User: The target is the DUF2188 domain-containing protein from Pseudomonadaceae, and the binder is a nanobody.
Target sequence: MDKYHVNPTPMGWELTDQQSQETVLRTLTKDEMFTGLDSLMEGKTASVEVYDRHGTLEEERPYPGSSHPVSTR
Starting design: QVQLVETGGGLVQAGGSLRLSCAASGRSISSYIIAWFRQAPGTEREFVALIIPAGATLYADSVKGRFVISRDNDKNMAYLQMNSLKSEDTAIYYCGAAKTVWLGGSIFDDDFDYWGQGTQVTVSS

A model of the two together, with the target as the first chain:
């Protein structure tokens, strides 16, 4: 199963492949990241973990499937 | 340094299919995002499809469901299978390579570090 992280950056957002540790996509906004991510992961089996600006896991998005918000701590 | 060469272009009737190849040399493309862009006379170079190292793909709306991008890292190749071709698909097709791309409303050629020379695809009505 492919695993990715979505993290905020000073310039926007980045998607990082967890196996290679390489950044694949960058966007200016979170909405653009999720639009691109949904298109990119169409038809694939993957897990995407979304982090907030404090480094806390905010959401888990399985593909295929629906997102699973994680309770804020 | 990466050199890219496109092949497989040609003349095809509307409704037909064509497969483009992008051969890379100089360095393995296994860690690169590979994309196809196209340019018709009098227009800007337009995004068609991309494939990331892990194999996930992204398509322009105009080609989604008709075109399939793929890669063979062992052969240092990428491919674009074009099905159900239309006259508006007529263009010079370019492959490009990048480490990372910026997504916005569109994907622009500015992010790509290496380009091939292009191959002409002509779809007759």
């Amino acid at each position: 199963m492919d695993k990715y992280h979505v993290n905020p950056t000073p310039m926007g957002w980045e998607l990082t492949d967890q196996q290679s540790q390489e950044t694949v996509l960058r966007t200016l906004t979170k909405d653009e990241m999720f639009t691109g991510l949904d298109s990119l992961m169409e038809g694939k089996t993957a897990s995407v973990e979304v982090y907030d600006r404090h480094g806390t896991l905010e959401e888990e998005r399985p593909y295929p499937g629906s997102s699973h918000p994680v309770s804020t701590r | 340094q990466v050199q890219l060469v496109e092949t497989g272009g040609g003349l095809v009737q509307a409704g037909g299919s064509l497969r483009l190849s992008c051969a890379a040399s100089g360095r393995s493309i296994s860690s690169y995002i590979i994309a196809w862009f196209r340019q018709a006379p009098g227009t800007e170079r337009e995004f068609v499809a991309l494939i990331i190292p892990a194999g996930a793909t992204l398509y322009a709306d105009s080609v989604k469901g008709r075109f399939v991008i793929s890669r063979d890292n062992d052969k240092n190749m990428a491919y674009l299978q074009m099905n159900s071709l239309k006259s508006e698909d007529t263009a010079i097709y370019y492959c490009g390579a990048a480490k990372t791309v910026w997504l916005g409303g569109s994907i622009f050629d500015d992010d790509f570090d290496y380009w091939g020379q292009g191959t002409q695809v002509t779809v007759s009505s």
Every structure and binding outcome discussed here was computed by a prediction model, not measured; residues are numbered sequentially along each chain. The first edit is L103Y, in the binder's CDR3. What does it do?

Model: Computed binding goes up by a large margin, so Y103 enters the working design. L103 packed on the target's T27 and G36, while its backbone paired with the backbone of R26. Y103 keeps that pairing and also reaches L25 and T35. A likely reason is that the larger aromatic ring covers more of the target's surface.

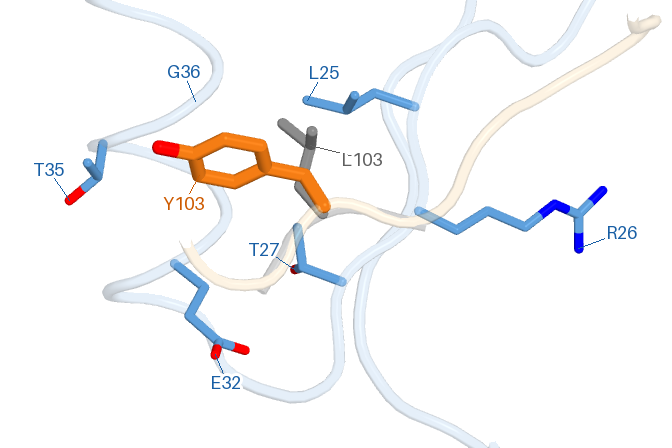
L103Y, with the old side chain in gray, the new one in orange and the target's L25, R26, T27, E32, T35 and G36 in blue. In every panel, a dashed line is a polar contact in that particular model; only those that persist from model to model count as bonds in the text.

User: Next is L58F, in CDR2. It swaps one hydrophobic side chain for a bulkier, aromatic one.

Model: It is predicted to be very harmful, and L58 stays. In the working design, L58 packs on S39 and L40 of a target helix. With F58, the model settles on no reliable placement, so there are no new contacts to compare. The extra bulk may not fit against this part of the helix.

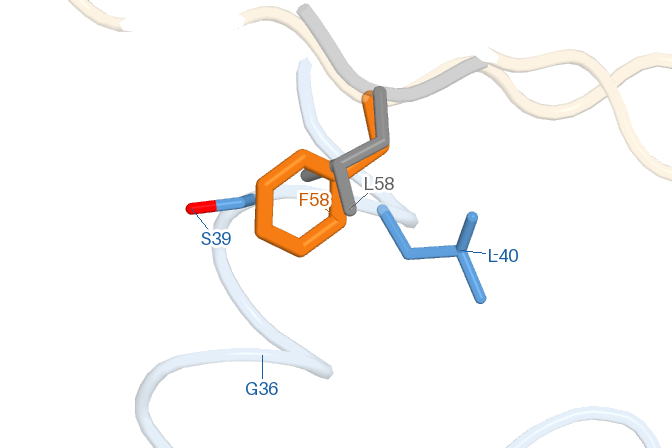
L58F beside the target's G36, S39 and L40.

User: Now two edits together: G55E in CDR2 and Y103F in CDR3. What happens to the working design?

Model: Computed binding goes down, so neither edit is kept. G55 only grazed the target's K44, whereas E55 forms a hydrogen bond to it through its backbone. F103 keeps Y103's packing on L25, T27, T35 and G36, and its backbone pairing with R26. The contacts therefore don't explain the drop, and the pair can't say which edit is responsible.

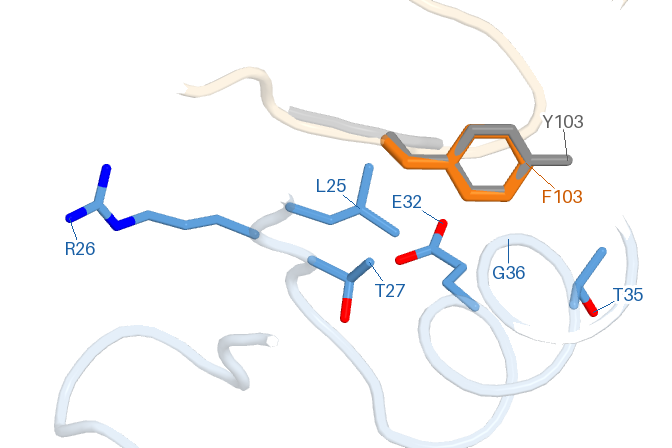
Y103F beside the target's L25, R26, T27, E32, T35 and G36.

User: Another pair: T57V in CDR2 with W102L in CDR3.

Model: This design is predicted to bind less well than the working design, which stays unchanged. T57 had only slight contact with the target's S39, L40 and K44, and V57 is much the same, minus K44. W102 packed on M11, R26, T27 and L28, but L102 holds only R26 and T27. The binder's D111 gains a salt bridge with R26, yet the total still falls. Leucine's smaller side chain may cover too little here, although T57V changed as well.

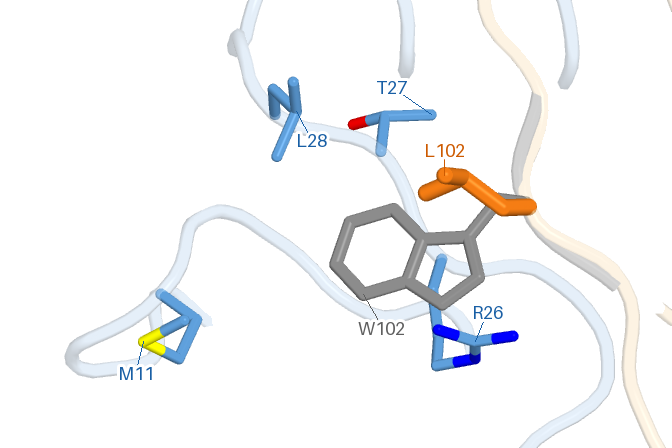
W102L beside the target's M11, R26, T27 and L28.

User: What about W102F alone, which keeps an aromatic ring at that position?

Model: Computed binding goes down here too, and W102 remains. F102 still packs on the target's R26, T27 and L28 but loses M11. Elsewhere, Y103 gains packing on E32, and D111 again forms a salt bridge with R26. Those gains don't make up the difference. Since this edit stands alone, it suggests that an aromatic ring is not enough and that tryptophan's larger surface matters.

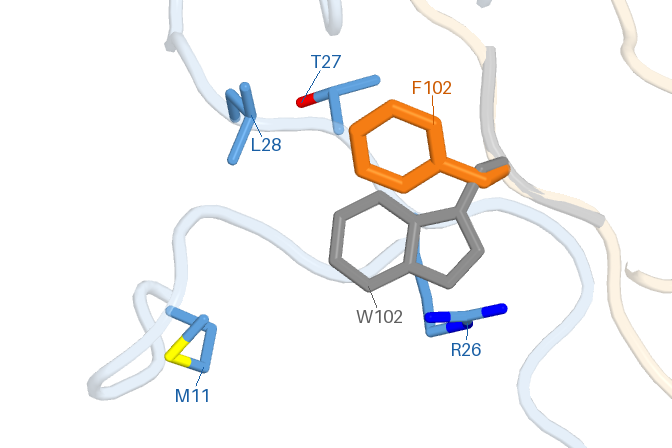
W102F beside the target's M11, R26, T27 and L28.

User: Then consider T100L and W102Y, neighbors in CDR3, changed together.

Model: The pair is predicted to be very harmful and is dropped. T100's side chain had a hydrogen bond to the backbone of the target's T23, and W102 had its broad packing. The model finds no dependable position for either replacement. Leucine cannot make T100's side-chain hydrogen bond, which may contribute, but the two effects can't be separated.

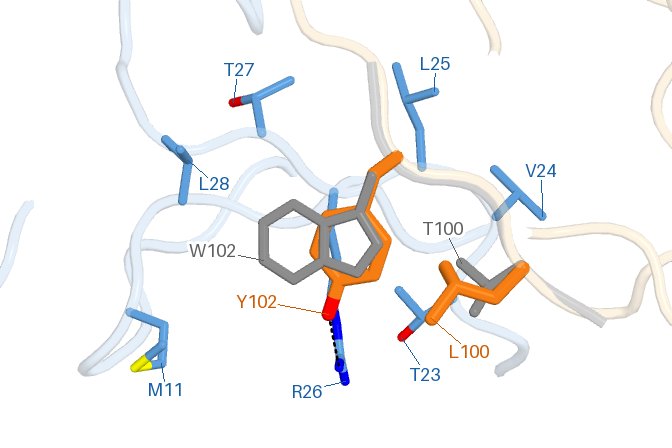
T100L and W102Y beside the target's M11, T23, V24, L25, R26, T27 and L28.

User: L58F comes up again, this time combined with Y103F.

Model: Computed binding falls sharply, and the working design keeps L58 and Y103. Neither phenylalanine is placed reliably, so the packing of L58 on the target's S39 and L40, and of Y103 on L25, T27, T35 and G36, has no clear replacement. L58F was about as damaging alone, so it may account for much of this, while the share due to Y103F stays unknown.

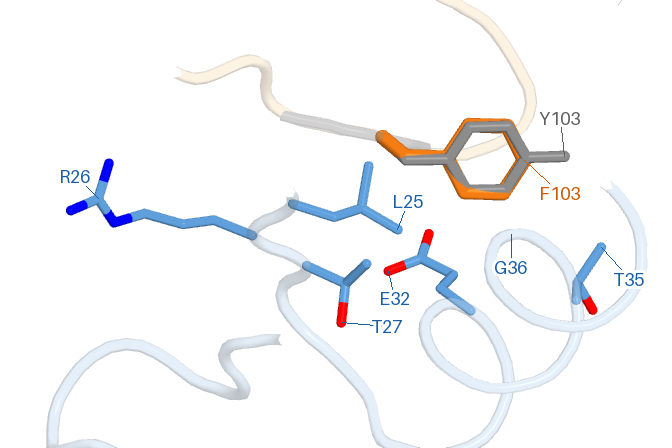
Y103F, from the design that also carries L58F, beside the target's L25, R26, T27, E32, T35 and G36.

User: How about I52F, a larger hydrophobic residue in CDR2?

Model: It is predicted to be harmful, so I52 stays. I52 packed on the target's Y4 and L40; F52 packs on V24 and L40 instead. Its neighbors suffer: I33 no longer packs on V24, V101 loses its backbone pairing with V24, and T100 trades its bond to T23's backbone for one to R26. The bulkier ring may be crowding the surroundings of V24.

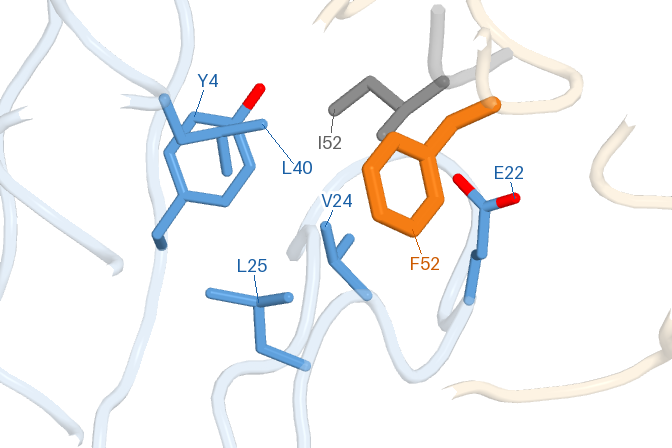
I52F beside the target's Y4, E22, V24, L25 and L40.

User: The next design combines A54M in CDR2 with V101T in CDR3.

Model: Computed binding drops a long way, and both edits are left out. A54 had only light contact with the target's D2, Y4 and D17, while V101 paired backbone to backbone with V24 and R26. Neither new residue gets a trustworthy placement. M54 is much larger and T101 is more polar, but nothing here shows which of them does the damage.

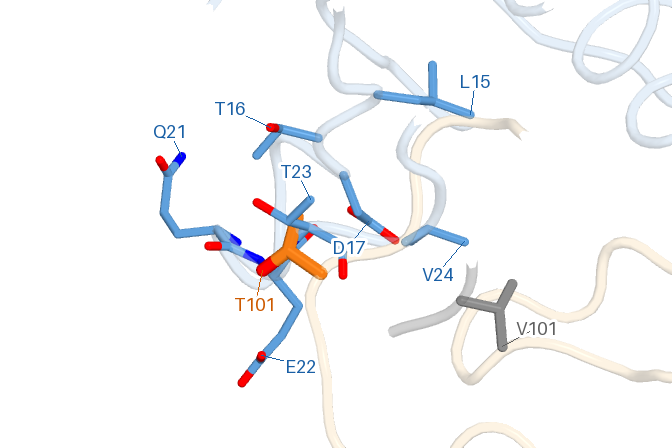
V101T, laid onto the earlier design's pose, near the target's L15, T16, D17, Q21, E22, T23 and V24.

User: And I33Y in CDR1 together with Y103T in CDR3?

Model: That pair is predicted to be very harmful, and the working design is unchanged. I33 packed on the target's V24, and Y103 covered L25, T27, T35 and G36. The model places neither Y33 nor T103 with any certainty. Threonine is too small to replace tyrosine's packing, which is a plausible part of the loss, but I33Y may share the blame.

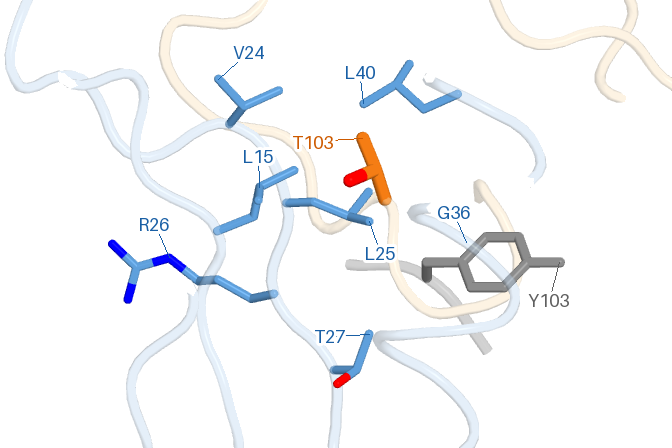
Y103T, laid onto the earlier design's pose, near the target's L15, V24, L25, R26, T27, G36 and L40.

User: Now A56G in CDR2 with G104H in CDR3.

Model: Computed binding goes up, and both edits join the working design. A56 packed on the target's L40, and G56 keeps only a light touch on L40 and K44. At the other site, G104 merely brushed E32, whereas H104 packs on it and forms a hydrogen bond. A polar histidine suits an acidic partner, so G104H is the likelier source of the gain, though the two edits were never separated.

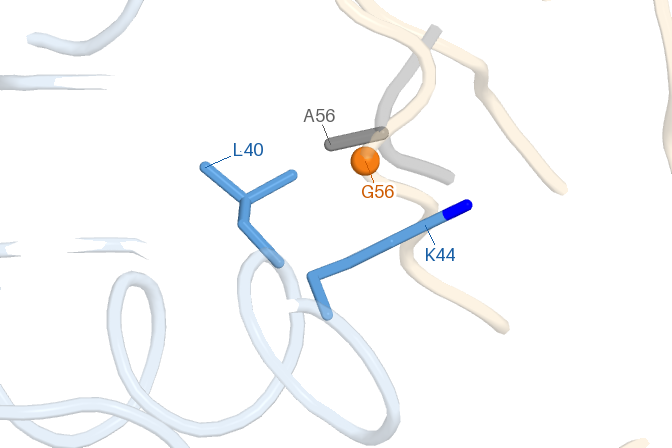
A56G beside the target's L40 and K44.

User: What if Y103 becomes acidic, with Y103D?

Model: It is predicted to be very harmful, and Y103 stays. Y103 now packs on the target's L25, T27, E32, T35 and G36. D103 loses all of that packing and keeps only the backbone pairing with R26, while L58 gains contact with G36. A small, negatively charged side chain fits poorly beside hydrophobic L25 and acidic E32.

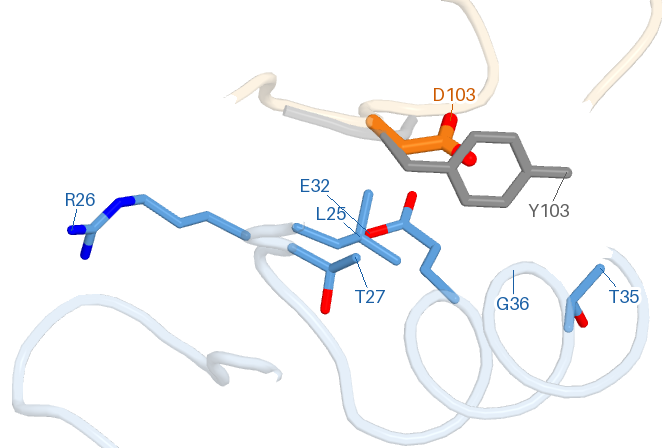
Y103D beside the target's L25, R26, T27, E32, T35 and G36.

User: V101I is a conservative edit in CDR3, adding a little hydrophobic bulk. Is it tolerated?

Model: No: computed binding falls steeply, and V101 is retained. I101 keeps the backbone pairing with the target's V24 and R26, and even adds packing on L25. These contacts give no reason for the loss. The added size may carry a cost that they don't show.

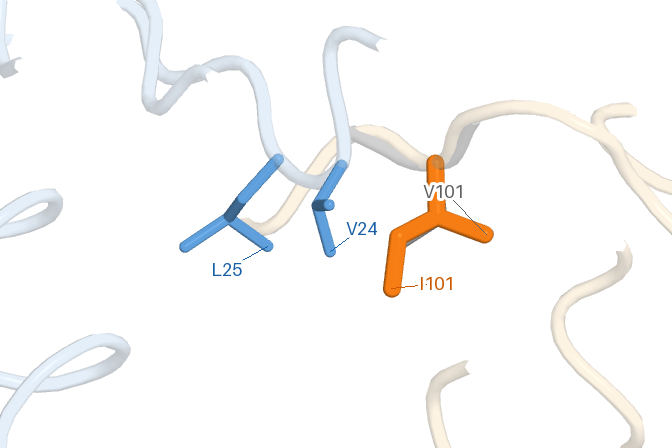
V101I beside the target's V24 and L25.

User: Next, Y103L and D113A, both in CDR3. The first puts back the leucine of the starting design.

Model: Together they are predicted to be helpful, and both are carried forward. L103 gives up Y103's side-chain packing but keeps the backbone pairing with the target's R26. Nearby, T100 now packs on T23 and R26, and G105's backbone forms a hydrogen bond to E32. Neither D113 nor A113 has a steady contact with the target. The shift in neighboring contacts may compensate for the lost packing, but which edit brings the gain is unresolved.

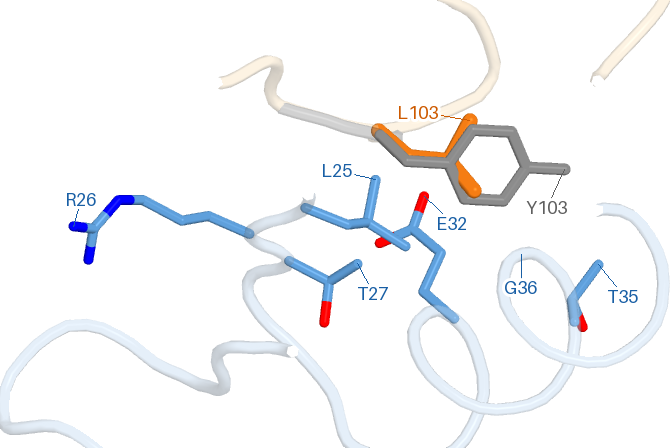
Y103L beside the target's L25, R26, T27, E32, T35 and G36.

User: With L103 in place, what do V101A and L103F do together?

Model: Computed binding goes down by a large margin, and neither is kept. A101 pairs with the backbone of the target's R26 but no longer with V24. F103 packs widely, on L25, T27, E32, T35 and G36, yet T100's packing on T23 and R26 disappears, as does G105's bond to E32. More contact at 103 evidently doesn't guarantee a better prediction, and the two edits can't be told apart.

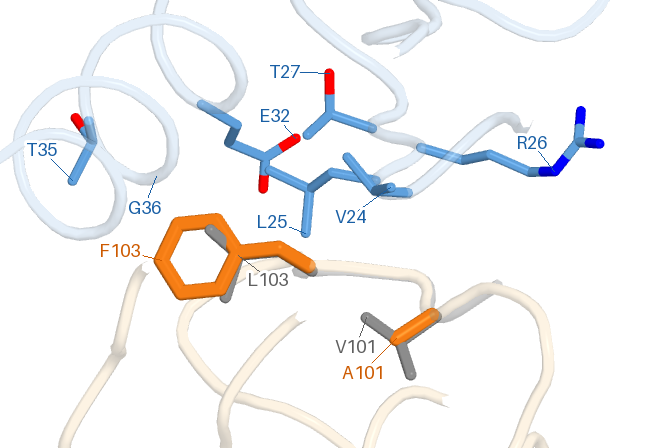
V101A and L103F beside the target's V24, L25, R26, T27, E32, T35 and G36.

User: Does L103 need its side chain at all? Try L103A.

Model: Apparently it does: the edit is predicted to be very harmful, and L103 stays. Both residues show the same backbone pairing with the target's R26, so that bond alone can't sustain the design. Alanine offers much less hydrophobic surface, which may matter even though L103 shows no steady side-chain packing.

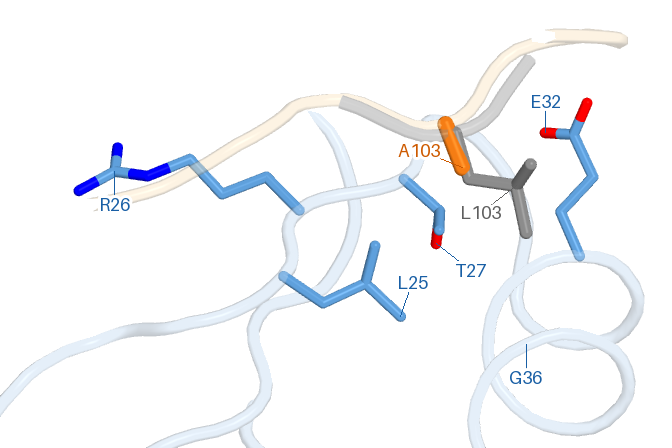
L103A beside the target's L25, R26, T27, E32 and G36.

User: Finally, A54N in CDR2 with L103Y in CDR3.

Model: Computed binding goes down, and the working design stands. A54 makes a backbone hydrogen bond to the target's K44; N54 keeps it, adding hydrogen bonds to D2 and Y4 and packing on D2. Y103 regains its packing on L25, T27, E32, T35 and G36, but G105 loses its bond to E32. That loss may count against the design, though the pair leaves the cause open.

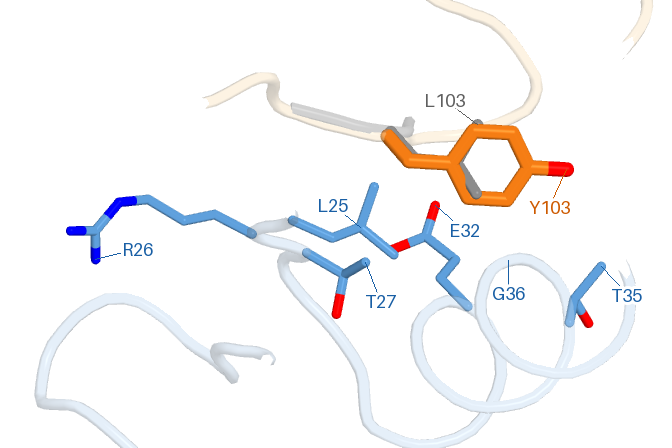
L103Y beside the target's L25, R26, T27, E32, T35 and G36.

User: Which design is the overall best, and how does it differ from the start?

Model: It is the one formed by Y103L and D113A, predicted to bind far better than the start. With position 103 back to leucine, it differs from the start by A56G, G104H and D113A.
Final design: QVQLVETGGGLVQAGGSLRLSCAASGRSISSYIIAWFRQAPGTEREFVALIIPAGGTLYADSVKGRFVISRDNDKNMAYLQMNSLKSEDTAIYYCGAAKTVWLHGSIFDDDFAYWGQGTQVTVSS

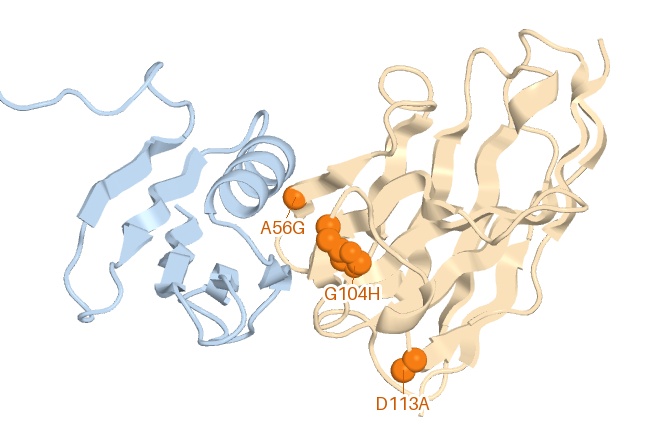
The whole final complex, with the target in pale blue, the binder in pale orange and the side chains that differ from the start as orange spheres.

User: So what does this target want from a binder?

Model: The predictions favor a CDR3 that lies along the target's T23 to L28 stretch. W102 is its broad anchor, packing on M11, R26, T27 and L28; phenylalanine alone lowers computed binding, and leucine and tyrosine do no better in their pairs. V101 pairs with the backbone of V24 and R26. Isoleucine there is harmful by itself, and the designs with threonine or alanine also fall, so valine is best left alone. T100 supplies a small polar side chain for T23's backbone.

Position 103 depends on its surroundings. Tyrosine helps the starting design, while leucine belongs to the best one. Alanine and aspartate are clearly harmful, and no design with phenylalanine or threonine improves.

CDR2 and CDR1 favor compact hydrophobic residues: L58 on S39 and L40, I52 on L40, and I33 on V24. Phenylalanine at 58 or 52 is predicted to hurt, while tyrosine at 33 was seen only in a failed pair.

Charge offers further footholds. The binder's K64 forms a salt bridge with E42, and E32 accepts polar company, first from H104 and in the final design from G105's backbone. The gains from A56G, G104H and D113A came in pairs, so their separate worth is uncertain. Above all, the predictions advise against judging an edit by added contacts alone: V101I gains packing and still fares far worse.